The target was Cu-Zn superoxide dismutase from Schistosoma mansoni.

Target sequence: MKAVCVMTGTAGVKGVVKFTQETDNGPVHVHAEFSGLKAGKHGFHVHEFGDTTNGCTSAGAHFNPTKQEHGAPEDSIRHVGDLGNVVAGADGNAVYNATDKLISLNGSHSIIGRTMVIHENEDDLGRGGHELSKVTGNAGGRLACGVIGLAAE

Starting nanobody, numbered sequentially along the chain: EVQLVESGGGLVQAGGSLRLFCAASGFIFNYVLMAWLRQAPGKRREWVAMIEHDGSAIYADSVKDRFTISRDNAKNTVSLQMNSLKPEDTAIYFCAADGVLDKKTGKYTMHWGQGTQVTVSS

A model of the two together, with the target as the first chain:
């Protein structure tokens, strides 16, 4: 099963995210490419609603069906939508590759019809000791977003 | 313009209760993650509780089972019921809204109220 997300925003950031899940309830391979990012790490999350009628605000909070605190993708305590960081080079380009066990393209944890968001700052993965570390990873404002849709094979 | 106005703070004896209230305006409230944070004298601000659009709540360990966050999406309000208060709960309590567009800057950021003082005497 395959999904795609085309991400756009007001700050000139663009991205395309591709998802592949080989088996039902199996791990999801995530491949993303971005342009227009400042160099460094950028928080990268699935947000609950595929609603962009109010820009990236209407996407809501991180997708969190298990009602956990914010964490790293490899943590047992995390939002389902917590995909860590995208790392941009000096040219503003980034490639992200990961395999994730909590997101899914089917079932109750399906990310289909939800929104990807890329953030202004580094996600501290819940470990930054900041007042927002356990809430949002202190990743700052939302630079670009897009709805996750089904993709052709 | 985004506004968050906290109320309900005051002086209370240890073991007592208070209810804090936050009125929100200037944005579409029902999608937004709302939170309470607090700042004790000489300490960094820390999160206390957060509540999602559907009323699902998560609490910091230090307040779990004593505090209850709730929201009313029809009235654009968030409240924090604080029971079994301890002197270490003394702080300024802030209401916060995540990911709201600040029209002056064009950024989707966390917005904060001015806070309300809670003082718990021994």

All structures and effects of edits described here were inferred from computational predictions, not measured.

Compared with the starting design, the binder carrying threonine in place of Glu52 showed essentially no change in predicted affinity. In CDR2, Glu52 had hydrogen-bonded to target Asn64 and formed a salt bridge with target Lys67, but lay near the like-charged target Glu48. Threonine only grazed target Ala61. Relief from repulsion may have offset the lost bonds, and the starting design remained the current lead.

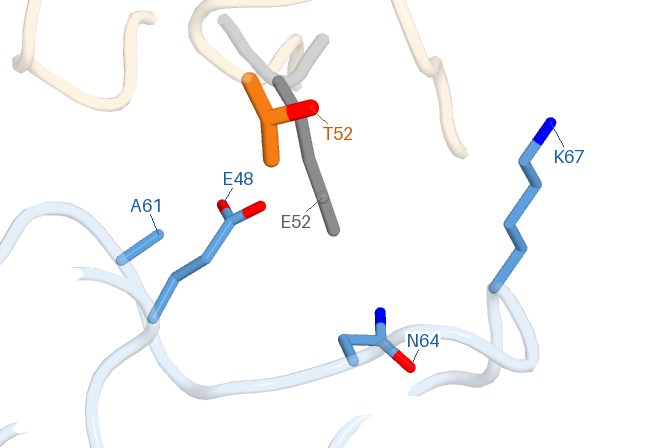
Threonine (orange) in place of binder Glu52 (gray), with target Glu48, Ala61, Asn64 and Lys67 in blue. These views use one predicted model apiece and draw its polar contacts as dashes; the text counts only contacts that most of the models share.

Glutamine in place of Val100 reduced predicted binding. This CDR3 valine had made only glancing contact with target Thr57. The mutant could not be placed reliably on the target, leaving the loss unexplained.

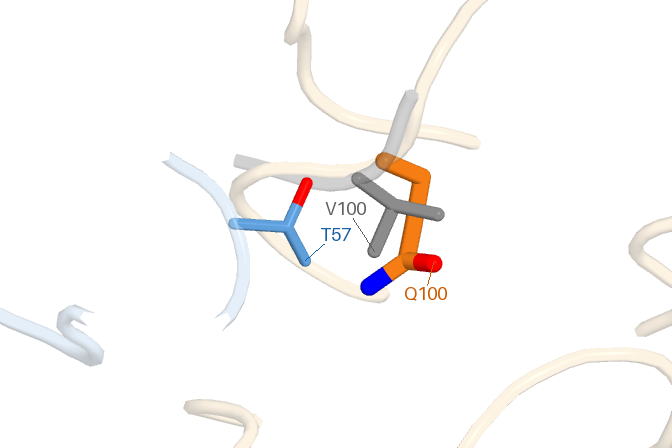
Glutamine in place of binder Val100, with target Thr57.

The mutant with tyrosine in place of Ser56 was expected to bind slightly less avidly than the current lead. Both side chains at this CDR2 position lay against target Lys67 and hydrogen-bonded to it, tyrosine to its backbone. Elsewhere, binder Arg45 lost its packing and salt bridge with target Glu131, which may have outweighed new packing by binder Leu33 and Trp47.

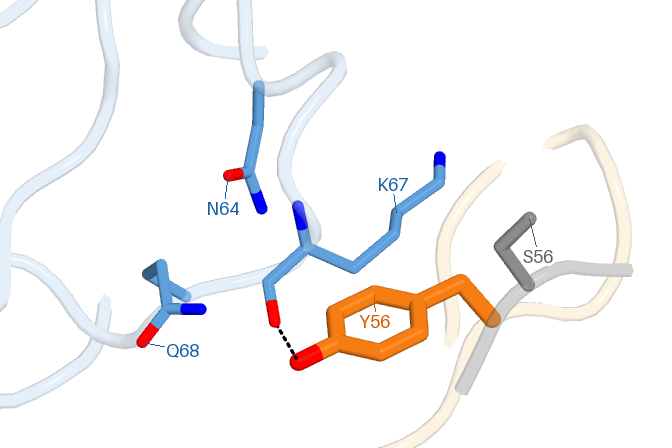
Tyrosine in place of binder Ser56, with target Asn64, Lys67 and Gln68.

With phenylalanine in place of Leu33, modelled association was disfavored relative to the current lead. The CDR1 leucine had rested against target Ala61. A rigid aromatic ring may have been too bulky there, although the mutant yielded no dependable structure to confirm this.

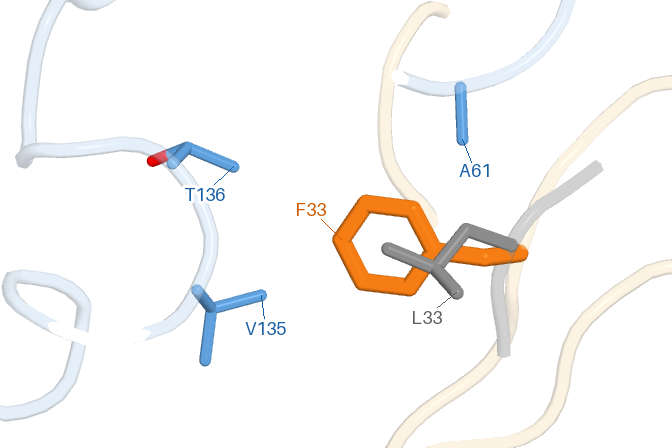
Phenylalanine in place of binder Leu33, with target Ala61, Val135 and Thr136.

The predicted interface with glutamine in place of Ile58 was about as stable as before. This CDR2 edit exchanged packing against target Lys67 and Gln68 for a hydrogen bond to the Gln68 backbone, while binder Arg45 and Glu52 lost their salt bridges. A polar side chain appeared to be tolerated, but the edit was not kept.

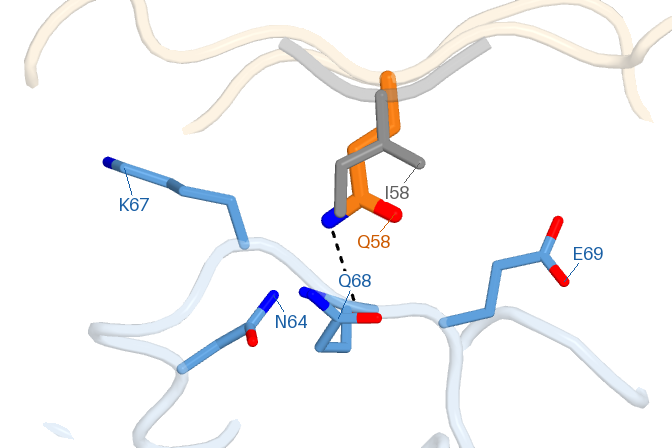
Glutamine in place of binder Ile58, with target Asn64, Lys67, Gln68 and Glu69.

The computed consequence of glutamine in place of Tyr108 was preserved binding. The CDR3 tyrosine had lain against target Gly55, Cys56, Thr57 and Arg142, hydrogen-bonding to the Cys56 backbone and pairing its own backbone with that of Arg142. Glutamine kept those bonds and some packing, and added hydrogen bonding to target Thr57. This may have compensated for losses that included the salt bridge from binder Lys107 to target Glu120. The current lead was unchanged.

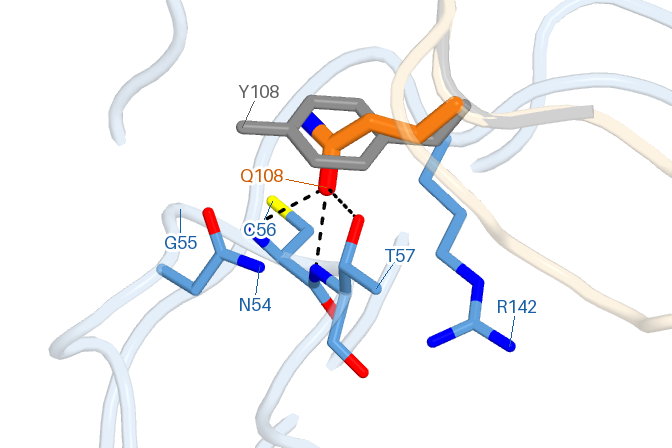
Glutamine in place of binder Tyr108, with target Gly55, Cys56, Thr57 and Arg142.

Compared with the current lead, the binder carrying leucine in place of Tyr108 showed a large loss of predicted affinity. No trustworthy bound arrangement emerged. Unlike tyrosine and glutamine, leucine cannot form side-chain hydrogen bonds, which suggested that the target backbone around Cys56 needed a polar partner more than an aromatic ring.

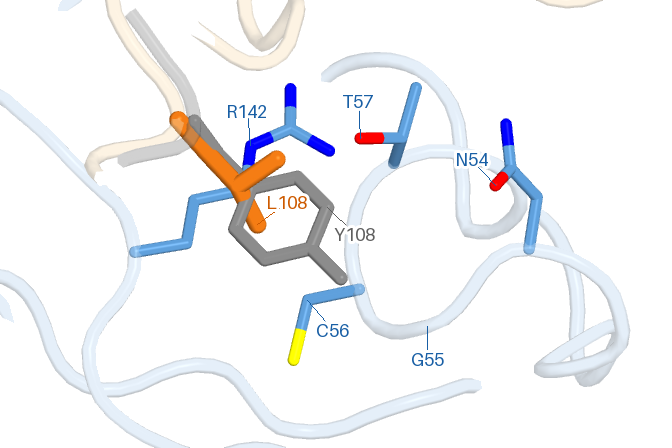
Leucine in place of binder Tyr108, with target Gly55, Cys56, Thr57 and Arg142.

Tyrosine in place of Glu52 slightly boosted predicted binding, and this mutant became the current lead. Tyrosine gave up the salt bridge but kept the hydrogen bond to target Asn64, settled against target Ala61, Asn64 and Lys67, and removed the negative charge near target Glu48. Because threonine had removed that charge without benefit, the gain probably also depended on the added packing or the retained hydrogen bond.

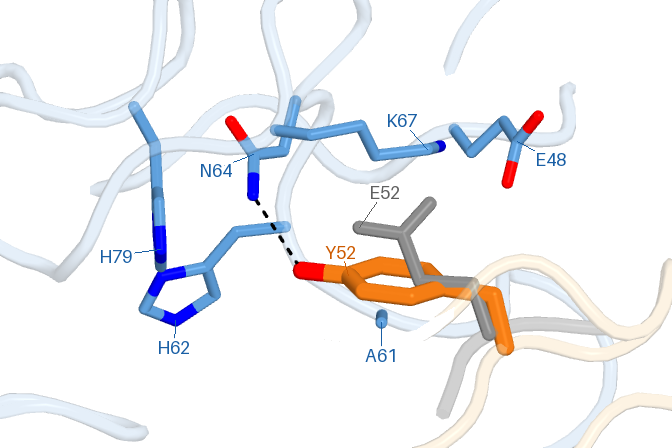
Tyrosine in place of binder Glu52, with target Glu48, Ala61, Asn64 and Lys67.

The mutant with tryptophan in place of Ile58 was expected to bind less avidly than the current lead. Isoleucine had contacted target Lys67, whereas the placement of the mutant was uncertain. Since glutamine had been tolerated, the large indole ring may have fitted poorly beside this target loop.

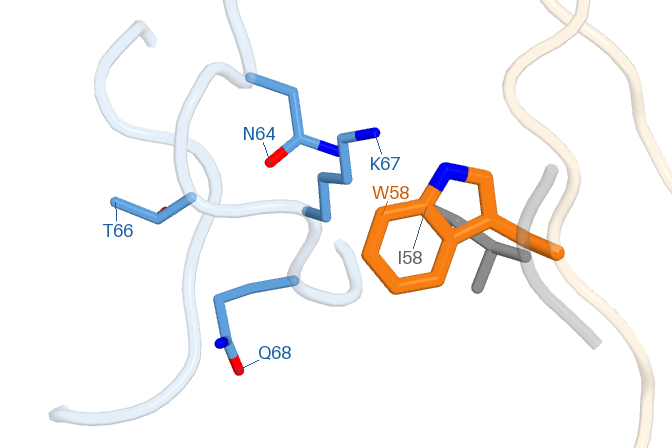
Tryptophan in place of binder Ile58, with target Asn64, Thr66, Lys67 and Gln68.

With phenylalanine in place of Met50, modelled association was on par with the current lead. Either hydrophobic side chain at this CDR2 position rested on Val135, in a short target helix. Binder Trp47, however, lost its packing against target Lys134 and Val135, and binder Gly106 lost a backbone hydrogen bond to target Thr10. The edit was not carried forward.

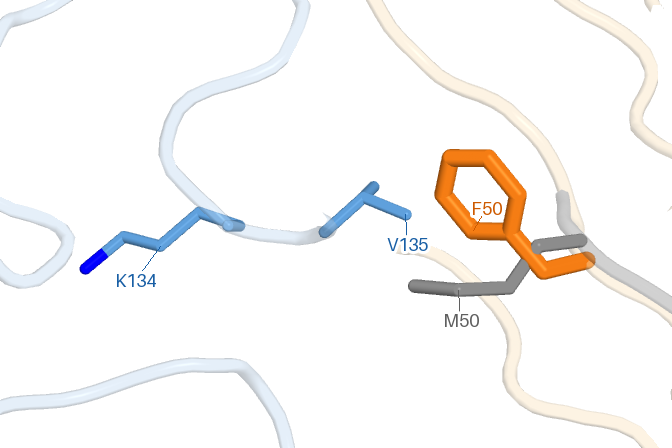
Phenylalanine in place of binder Met50, with target Lys134 and Val135.

The predicted interface with alanine in place of Leu33 was slightly less stable. Alanine scarcely reached target Ala61, and new contacts from binder Ile28 and Tyr31 apparently did not make up the difference. Together with the phenylalanine result, this suggested that the site suited a medium-sized hydrophobic residue.

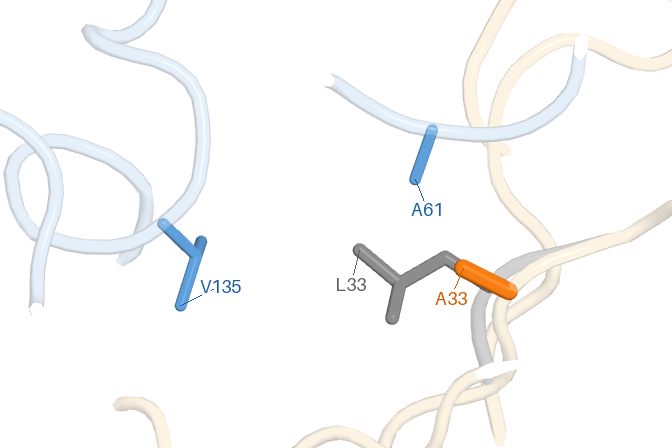
Alanine in place of binder Leu33, with target Ala61 and Val135.

The computed consequence of glutamine in place of Tyr31 was largely unchanged binding. In the current lead, this CDR1 tyrosine lay against target Thr57 and Ser58. Glutamine retained the Ser58 contact and hydrogen-bonded to target Asn54. Elsewhere, packing shifted, and binder Asp61 and Lys107 approached like charges on target Glu69 and Lys38, respectively. Gains and losses seemed to cancel, and Tyr31 was retained.

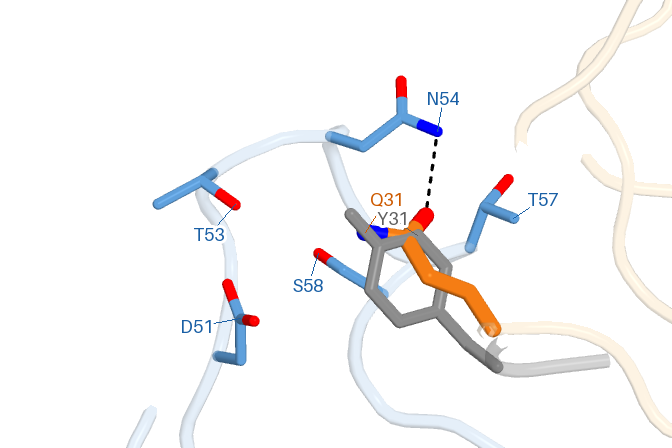
Glutamine in place of binder Tyr31, with target Asp51, Asn54, Thr57 and Ser58.

Compared with the current lead, the binder carrying tyrosine in place of Leu101 showed a slight gain in predicted affinity. Both residues at this CDR3 position merely brushed target Thr57, so the contacts did not explain the gain. The edit joined Tyr52 in the current lead.

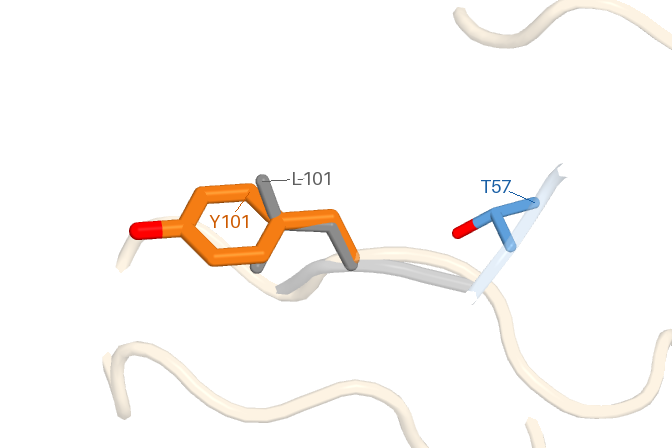
Tyrosine in place of binder Leu101, with target Thr57.

Glutamate in place of Tyr52, a return to the starting residue, probably reduced predicted binding. The hydrogen bond to target Asn64 persisted, and binder Glu52 and Asp54 formed salt bridges with target Lys67, but the aromatic packing was lost and a negative charge again lay near target Glu48. This was consistent with a modest preference for a neutral, hydrogen-bonding ring, and Tyr52 was kept.

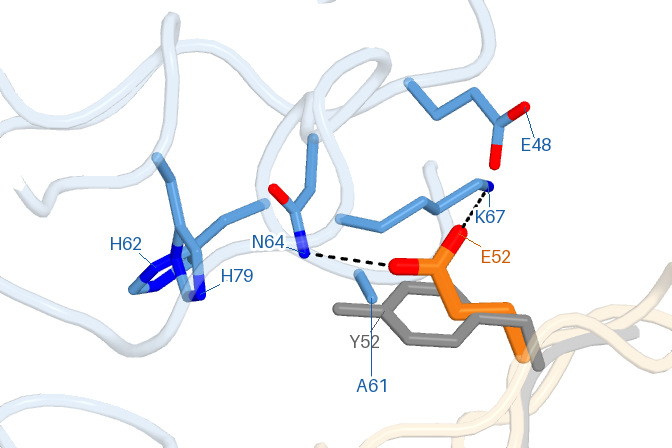
Glutamate in place of binder Tyr52, with target Glu48, Ala61, Asn64 and Lys67.

The mutant with proline in place of Ile28 was expected to bind far more avidly than the current lead, which it replaced. Isoleucine had only skimmed target Asn54, whereas proline sat against target Asn54 and Thr57. Binder Tyr31 gained packing and a hydrogen bond with target Asp51, and binder Tyr101 gained a backbone hydrogen bond to target Thr57, although binder Lys107 lost packing against target Glu120. Proline restricts the backbone and may have held CDR1 in a shape suited to this surface. The same Tyr31 contacts had appeared with alanine at position 33 without a net gain, so they were unlikely to be the whole explanation.

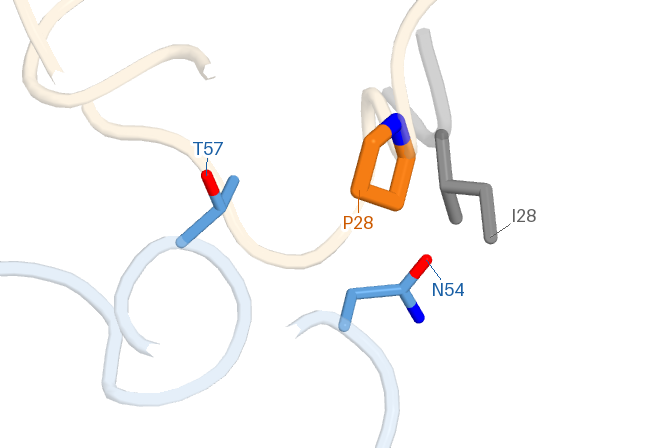
Proline in place of binder Ile28, with target Asn54 and Thr57.

The best design overall carried proline in place of Ile28, tyrosine in place of Glu52 and tyrosine in place of Leu101. It was predicted to bind far better than the starting design, and its interface was modelled with moderate confidence.

Final sequence: EVQLVESGGGLVQAGGSLRLFCAASGFPFNYVLMAWLRQAPGKRREWVAMIYHDGSAIYADSVKDRFTISRDNAKNTVSLQMNSLKPEDTAIYFCAADGVYDKKTGKYTMHWGQGTQVTVSS

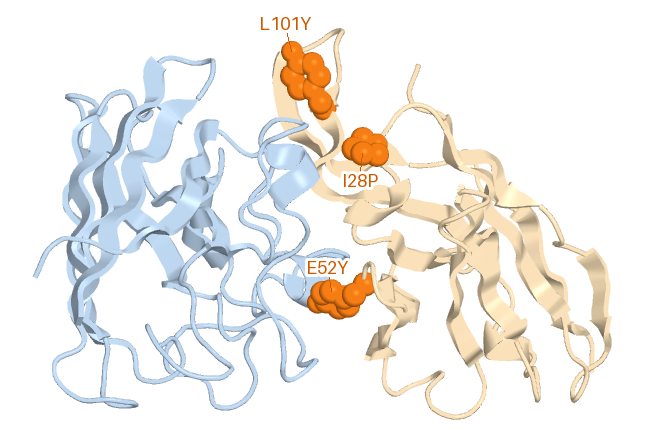
The final complex, with the target in pale blue, the binder in pale orange, and binder Pro28, Tyr52 and Tyr101 as orange spheres.

Overall, the predictions favored a binder that met the target stretch from Asp51 to Ser58 with close packing and hydrogen bonds. This meant proline at binder position 28 and side chains able to hydrogen-bond, tyrosine or glutamine, at 31 and 108, with a slight, unexplained preference for tyrosine at 101. Against target Ala61 to Gln68, they favored a medium-sized hydrophobic residue at binder position 33, tyrosine at 52, a small serine at 56, and isoleucine or glutamine at 58. Hydrophobic methionine or phenylalanine at binder position 50 covered target Val135.

The final interface also included salt bridges from binder Arg45, Asp98 and Lys107 to target Glu131, Arg142 and Glu120, respectively, and packing by binder Trp47, Met110 and Trp112 around target Leu132 to Val135, although no edit tested these residues. The predictions argued most strongly against leucine at binder position 108, plainly against phenylalanine at 33, tryptophan at 58 and glutamine at 100, mildly against alanine at 33 and tyrosine at 56, and tentatively against glutamate at 52, beside target Glu48.